Designing an antibody Fv against YciE

The target is the ferritin-like metal-binding protein YciE from Eubacteriales: MQPISDSQMYGLFEELIITKRRQRMIEERLFQGMARPIHRKWMYERVQDQYKHERMIQEIANMYLNEEIKIDAIEHNTIPNYSIVQELGNRLEGVASNIQLMAHISQPIEDFKLYKMINSMMSDEYIYQTRLVKMLTEK

The starting Fv, numbered sequentially along each chain, is: VH: QVQLQESGPGLVKPSQTLSLTCSFSGFSSTDHDLTIGWIRQPSGKGLEWLAHIYWDGTAFYNPSLKSRLTISKDTSKNQVSLKITSVTAADTAVYFCARLRFEPLGFDSWGQGTLVTVSS VL: DIQMTQSTSSLSASVGDRVTITCRASQSVDDLLNWYQQKPGKAVKLLIYWATNLESGVPSRFSGSGSGTDYTLTISSLQQEDFATYFCQQVLGTSYTFGQGTKLEIK

The two are predicted to dock like this:
Amino acid sequence: MQPISDSQMYGLFEELIITKRRQRMIEERLFQGMARPIHRKWMYERVQDQYKHERMIQEIANMYLNEEIKIDAIEHNTIPNYSIVQELGNRLEGVASNIQLMAHISQPIEDFKLYKMINSMMSDEYIYQTRLVKMLTEK
Amino acid sequence: QVQLQESGPGLVKPSQTLSLTCSFSGFSSTDHDLTIGWIRQPSGKGLEWLAHIYWDGTAFYNPSLKSRLTISKDTSKNQVSLKITSVTAADTAVYFCARLRFEPLGFDSWGQGTLVTVSS
Amino acid sequence: DIQMTQSTSSLSASVGDRVTITCRASQSVDDLLNWYQQKPGKAVKLLIYWATNLESGVPSRFSGSGSGTDYTLTISSLQQEDFATYFCQQVLGTSYTFGQGTKLEIK
């Protein structure tokens, strides 16, 4: 067990925001490309959760570090050339990565309000994971 | 503060290709996933969504019109273009460009529109 | 394709009246429904998103309600500036269809 510095926590918050922004851009395009109304609804709800999560991460960072996370670089030149099925599989890997990163961020946090906010975001990730599996099995 | 302006030919002959351009300003292209779409309104009728394009070039089309539509972007000019092939009198309309916002989903900024008439 | 029907094409009312405009979808749109206002010579304005939420800067006399296939825009006390055509739009289906519009004329 090793302590996580404020500088390291800043880096973890920054990484999570950037990762979720990249995911959200892909998820918007998945919404647009999917044909079944129920799949479109689940993806729309996911995209709204991603906007909510970015606001929550900034709030957590402000309360924990007394800082706003500055996102300066847009190194993200993703131009997806994907099948819907392949991309849904990639979204499942993204859920696993998000959960790992949130668990890492939660390690030094002792404030119960902040801990509950992180758990709320993790719960949204598990709901999305379940829906992704259903989308993949229903085509 | 977001500004969109349509530019079009005014008059197009049947069977030709209609080309429209949307010029925009006031967007921060670095911080936003900018999406520009086209909606049209035939005289005395309702609104019809045609297409939209993400800044990375990913495009989506109204399925009923997809075979005749091409949307493209020119990042160097802050422009989005729409082409409609094989036009008929049914394509006479006011054409709007608009920004598609995703949180929440809606066309939240519109241009003033440009009239295009298809006539011999 | 999800069809949107506004059964009333034109509606007259007086300043101060409570006005209701309806919109019906051919299948459930799960509250993914917007309302727009169009005035001659003005840019189209988003009023209501997600069936019930007011867009920033829209007066509180506007409200949205409904679910499933049936949605309603209400103006609680009609003002002179509310003379316009109102459109619903579904954003669940791939065609983003609009209703035909309801023109509101003030007596």

Every structure and binding outcome here is predicted by computation, not measured.

Real talk, is heavy-chain F60W bad news for binding? No, the prediction is about neutral, so the starting design remains the running best. In CDR-H2, phenylalanine rests against target R29 and Q32, while tryptophan leaves R29, reaches target G33 and hydrogen-bonds to Q32. Heavy-chain Y54 and light-chain Y96 lose their own bonds to Q32, so the gains and losses may cancel.

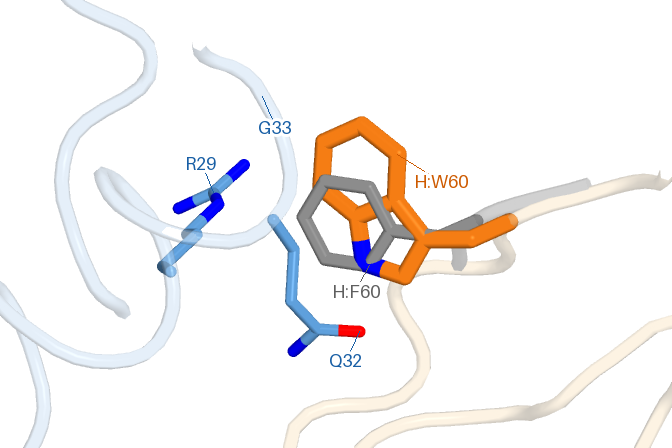
Heavy-chain F60W beside target R29, Q32 and G33, with the old side chain gray, the new one orange and target residues blue. In every panel, a dashed line is a polar contact in that particular model; the text goes by what most predictions agree on, which may be fewer bonds.

Does the Fv bind the target better with heavy-chain H52L/L105F? Yes, predicted binding is better, and this becomes the running best. In CDR-H2, leucine keeps histidine's contact with target Q32 without its hydrogen bond. In CDR-H3, phenylalanine still meets target F31 and Y44, though a backbone bond to Y44 goes. Light-chain D30 gains a salt bridge to target K41, and light-chain Y96 a hydrogen bond to target R40. A ring may suit those aromatic neighbours, but neither mutation can be credited alone.

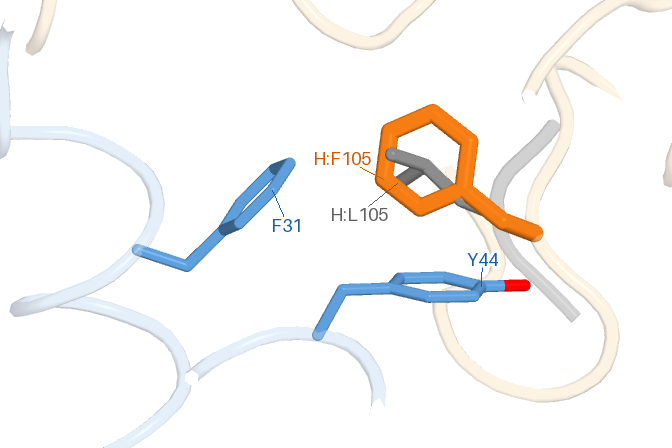
Heavy-chain L105F beside target F31 and Y44.

Does heavy-chain Y54H with light-chain L92K make the Fv less effective at binding? Yes, it is predicted to be far less effective. The smaller histidine in CDR-H2 stays against target E28 and R29 but loses tyrosine's contact and hydrogen bond with target Q32. In CDR-L3, lysine keeps target P37 and R40 but leaves K41, perhaps repelled by like charge. Either change could be responsible.

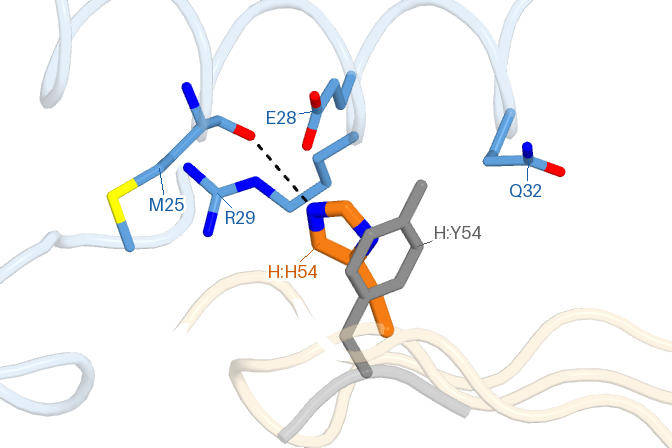
Heavy-chain Y54H among target M25, E28, R29 and Q32.

Does heavy-chain D56N with light-chain L32W do anything to binding at all? Yes, it greatly weakens predicted binding. Asparagine removes the CDR-H2 charge that pairs with target R29, and tryptophan adds bulk where the CDR-L1 leucine touches target Y44. Both are plausible costs, but the variant cannot be placed reliably, so its contacts are unknown.

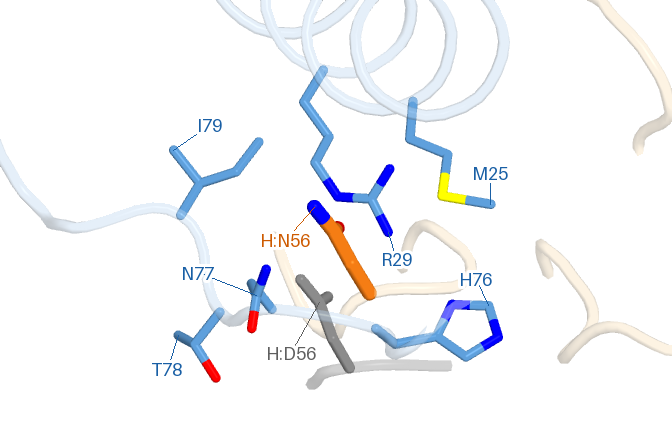
Heavy-chain D56N, laid onto the earlier design's pose, near target R29, N77 and T78.

Does heavy-chain E103F with light-chain L92D help or hurt? It hurts predicted binding badly. In the running best, the CDR-H3 glutamate lies against target Q48 and Y51, and the CDR-L3 leucine against target P37 and K41. The pair trades a charge for a ring at one site and a nonpolar side chain for a charge at the other. No dependable pose emerges to show which matters more.

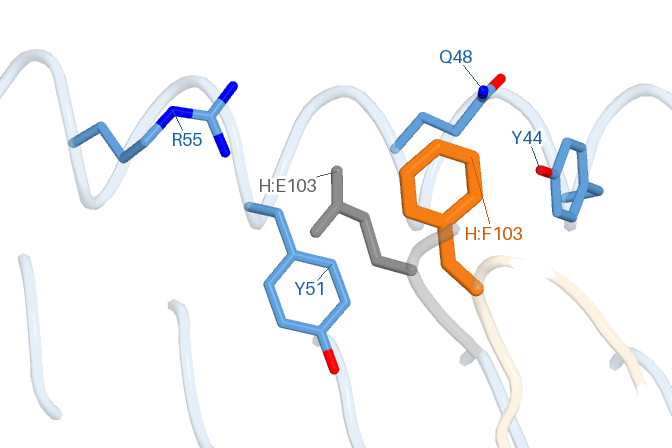
Heavy-chain E103F with target Y44, Q48, Y51 and R55.

Real talk, is heavy-chain F102Q bad news for binding? Yes, predicted binding suffers greatly. This CDR-H3 ring nestles among target E28, F31, Y44 and V47. Glutamine keeps E28 and the backbone bond to target Q48 and picks up target Y51, but loses F31, Y44 and V47. As the only mutation in this step, it suggests that covering this hydrophobic patch is important.

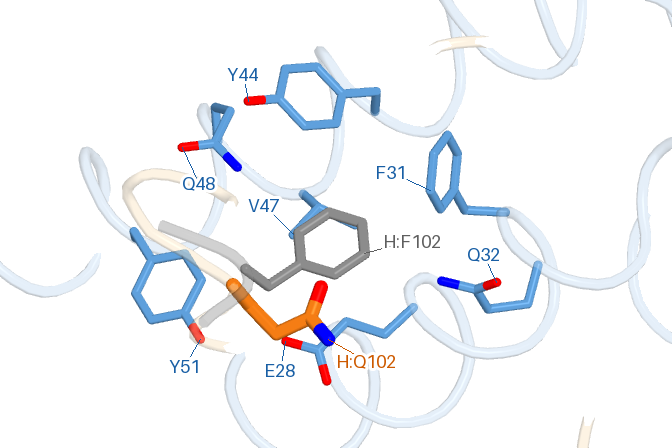
Heavy-chain F102Q among target E28, F31, Y44, V47, Q48 and Y51.

Does the Fv bind the target better with heavy-chain L52I/E103D? No, it is predicted to bind worse. Isoleucine still touches target Q32, while the shorter aspartate keeps target Y51, leaves Q48 and forms a salt bridge with R55. Elsewhere, heavy-chain F102 loses target Y44, and light-chain Y96 loses target F31 and R40. The new salt bridge apparently cannot offset the pair's costs.

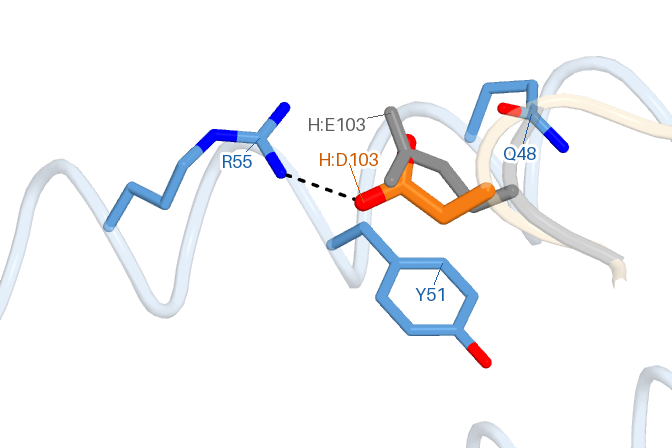
Heavy-chain E103D beside target Q48, Y51 and R55.

Does light-chain G93Q make the Fv less effective at binding? Yes, far less effective in the prediction. This CDR-L3 glycine hydrogen-bonds through its backbone to target R40, which glutamine only grazes. Heavy-chain L52 also loses target Q32, and heavy-chain Y54 loses target R29, suggesting that a long side chain here disturbs how the whole Fv sits.

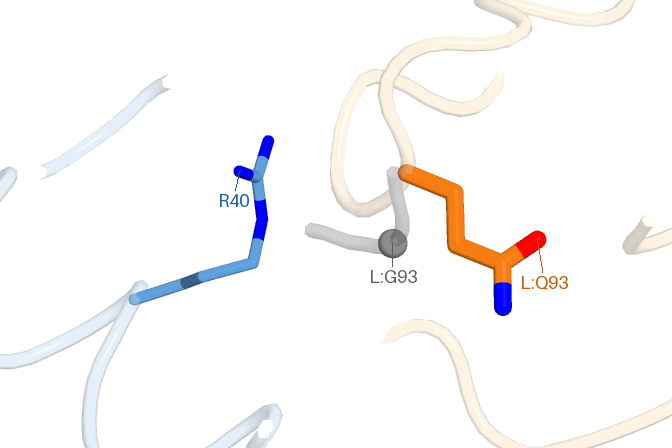
Light-chain G93Q next to target R40.

Does heavy-chain F102R do anything to binding at all? Yes, it sharply weakens computed binding. The variant has no trustworthy pose from which to read contacts. Still, arginine puts a charge where phenylalanine covers target F31, Y44 and V47, and together with the glutamine result this points to a need for a hydrophobic side chain.

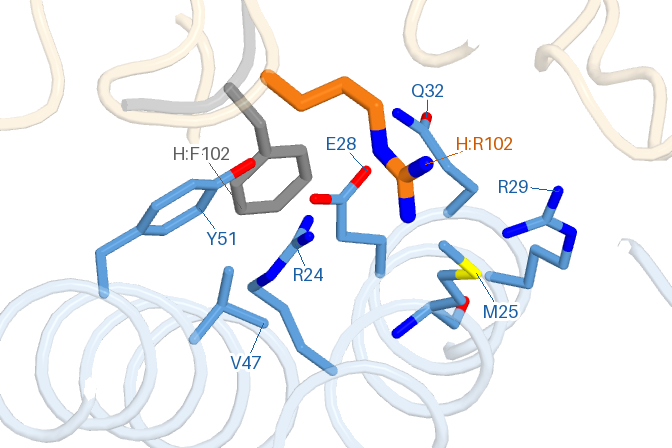
Heavy-chain F102R, laid onto the earlier design's pose, near target E28, Q32, V47 and Y51.

Does heavy-chain D33G/W55Y help or hurt? It hurts predicted binding a great deal. Glycine removes a CDR-H1 charge lying near the like-charged target E28. In CDR-H2, where tryptophan has no steady contact, tyrosine touches target M25 and H76 and bonds to the M25 backbone. Both look attractive locally, but heavy-chain Y54 loses its bond to target Q32, and aromatic contacts with target F31 and Y44 thin out, which may outweigh them.

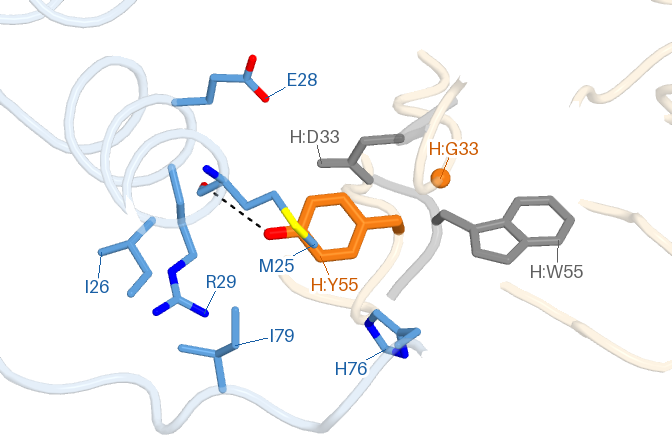
Heavy-chain D33G/W55Y with target M25, E28, R29 and H76.

Real talk, is light-chain L32G bad news for binding? No, good news: predicted binding rises, and the mutation joins the running best. The CDR-L1 leucine leans on target Y44, whereas glycine makes no lasting contact. Light-chain L92 gains packing against target R40, while heavy-chain F102 loses Y44 and light-chain Y96 loses target F31 and R40. These contacts do not explain the gain, though less bulk may let the loops settle.

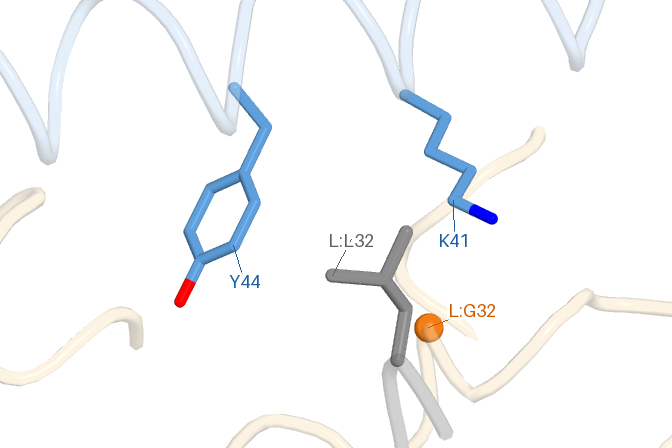
Light-chain L32G beside target K41 and Y44.

Does the Fv bind the target better with heavy-chain D33Y? No, modelled binding is worse. In the new running best, this aspartate touches target M25 and forms a salt bridge with target R29, despite sitting near target E28. Tyrosine keeps M25 and hydrogen-bonds to E28 but gives up the bridge, and heavy-chain Y54 loses its bond to target Q32. Those interactions seem worth more than relief from the like charge.

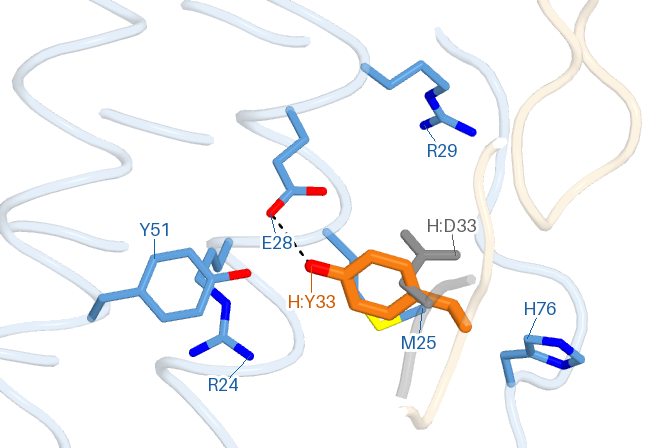
Heavy-chain D33Y near target M25, E28 and R29.

Does light-chain G93S make the Fv less effective at binding? No, it is predicted to be about equally effective, and the running best keeps glycine. Serine only brushes target R40, and the backbone bonds from light-chain positions 92 and 93 disappear, but light-chain V91 supplies one instead. The loop may be able to adjust to a small side chain more easily than to glutamine.

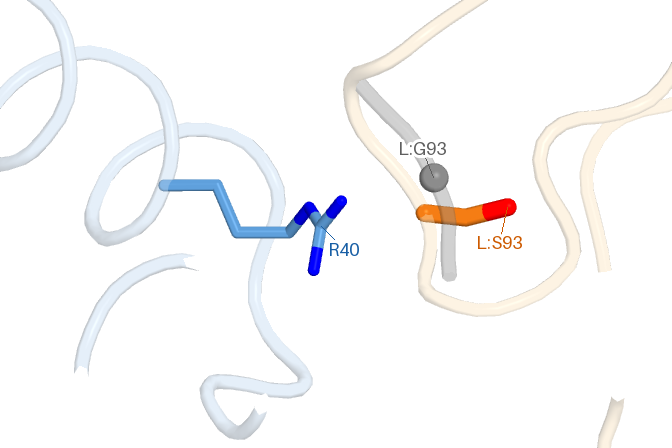
Light-chain G93S next to target R40.

Does light-chain Y96H do anything to binding at all? Yes, it weakens predicted binding. Histidine preserves this CDR-L3 position's hydrogen bond to target Q32 and adds packing there, so the cost may lie elsewhere. Heavy-chain Y54 loses its bond to Q32, heavy-chain D33 switches its salt bridge from target R29 to R24, and light-chain T94 leaves target R40.

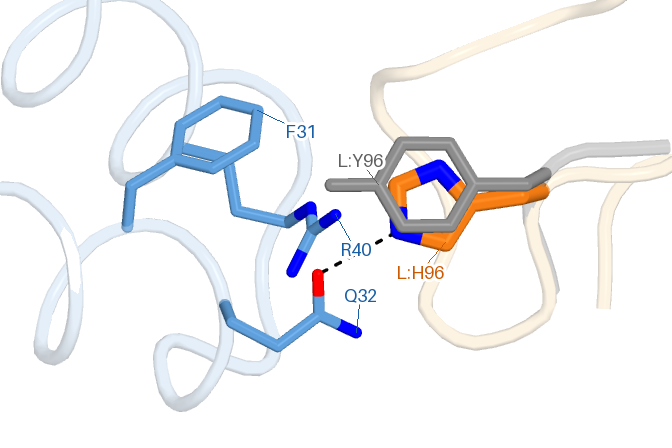
Light-chain Y96H with target F31, Q32 and R40.

Does light-chain L92E/Y96V help or hurt? It hurts computed binding severely. Leucine lies across target P37, R40 and K41, whereas glutamate merely skims target Q32 and R40 despite the positive charges nearby. Valine cannot replace tyrosine's hydrogen bond to Q32, and the Fv shifts position. A complementary charge seems unable to make up for the fit lost at these two sites.

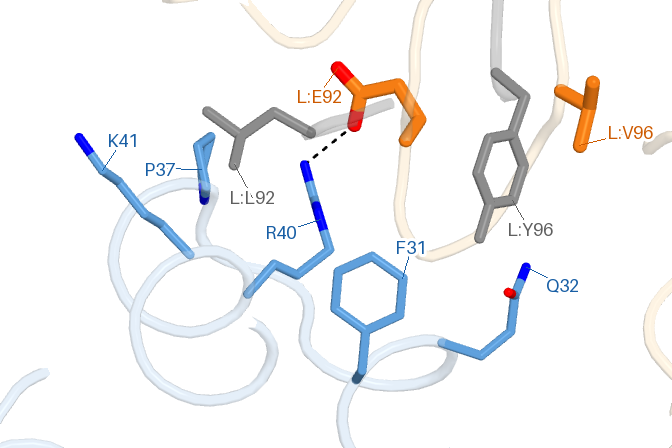
Light-chain L92E/Y96V with target F31, Q32, P37, R40 and K41.

Real talk, is heavy-chain E103L with light-chain D30Q bad news for binding? Yes, predicted binding suffers heavily. Leucine spreads over target Y44, Q48 and Y51 but forfeits glutamate's salt bridge to target R55. In CDR-L1, glutamine still touches target K41 but lacks aspartate's bridge to it. Added packing apparently cannot replace these charge pairs, though their separate worth is unknown.

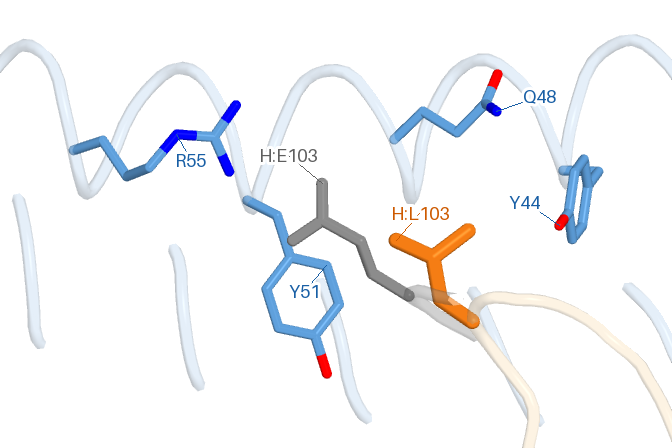
Heavy-chain E103L among target Y44, Q48, Y51 and R55.

Does the Fv bind the target better with heavy-chain D56M? No, it is predicted to bind far worse. Methionine trades aspartate's salt bridge with target R29 for contact with target loop residues H76 and I79, and heavy-chain D33 loses its bridge to R29 too. A negative charge here seems important, which also fits the earlier step containing heavy-chain D56N.

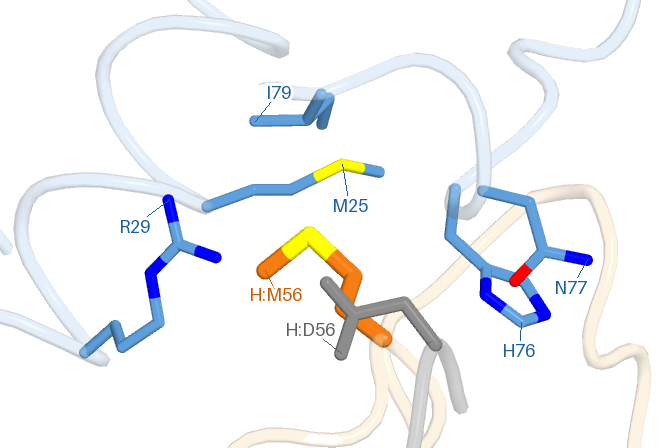
Heavy-chain D56M near target R29, H76 and I79.

The best design overall carries heavy-chain H52L/L105F and light-chain L32G. Its interface is modelled with confidence, and it is predicted to bind far better than the start.

Its sequence is: VH: QVQLQESGPGLVKPSQTLSLTCSFSGFSSTDHDLTIGWIRQPSGKGLEWLALIYWDGTAFYNPSLKSRLTISKDTSKNQVSLKITSVTAADTAVYFCARLRFEPFGFDSWGQGTLVTVSS VL: DIQMTQSTSSLSASVGDRVTITCRASQSVDDGLNWYQQKPGKAVKLLIYWATNLESGVPSRFSGSGSGTDYTLTISSLQQEDFATYFCQQVLGTSYTFGQGTKLEIK

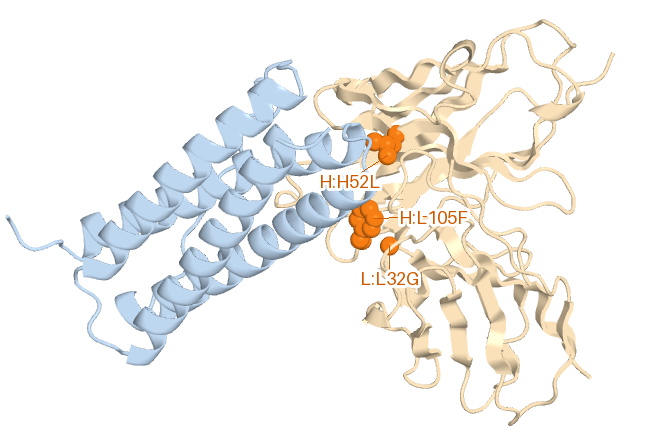
The whole final complex, with the target pale blue, the binder pale orange and side chains that differ from the start as orange spheres.

So what does YciE want from a binder? The predictions favor a hydrophobic centre, with heavy-chain F102 and F105 together covering target F31, Y44 and V47. Around it they favor acidic side chains: heavy-chain D56 and D33 facing target R29 and, on evidence from paired mutations only, heavy-chain E103 facing target R55 and light-chain D30 facing target K41. They also favor keeping the tyrosines at heavy-chain 54 and light-chain 96 that bond to target Q32, with heavy-chain L52 alongside. Near target P37, R40 and K41, the preferred designs have leucine at light-chain 92 and glycine or serine at 93, and glycine does better than leucine at light-chain 32.

The predictions argue against a polar or charged residue at heavy-chain 102, a long side chain at light-chain 93, and trading salt bridges for extra packing. Charge at light-chain 92 also looks unpromising, though it only appears alongside other mutations.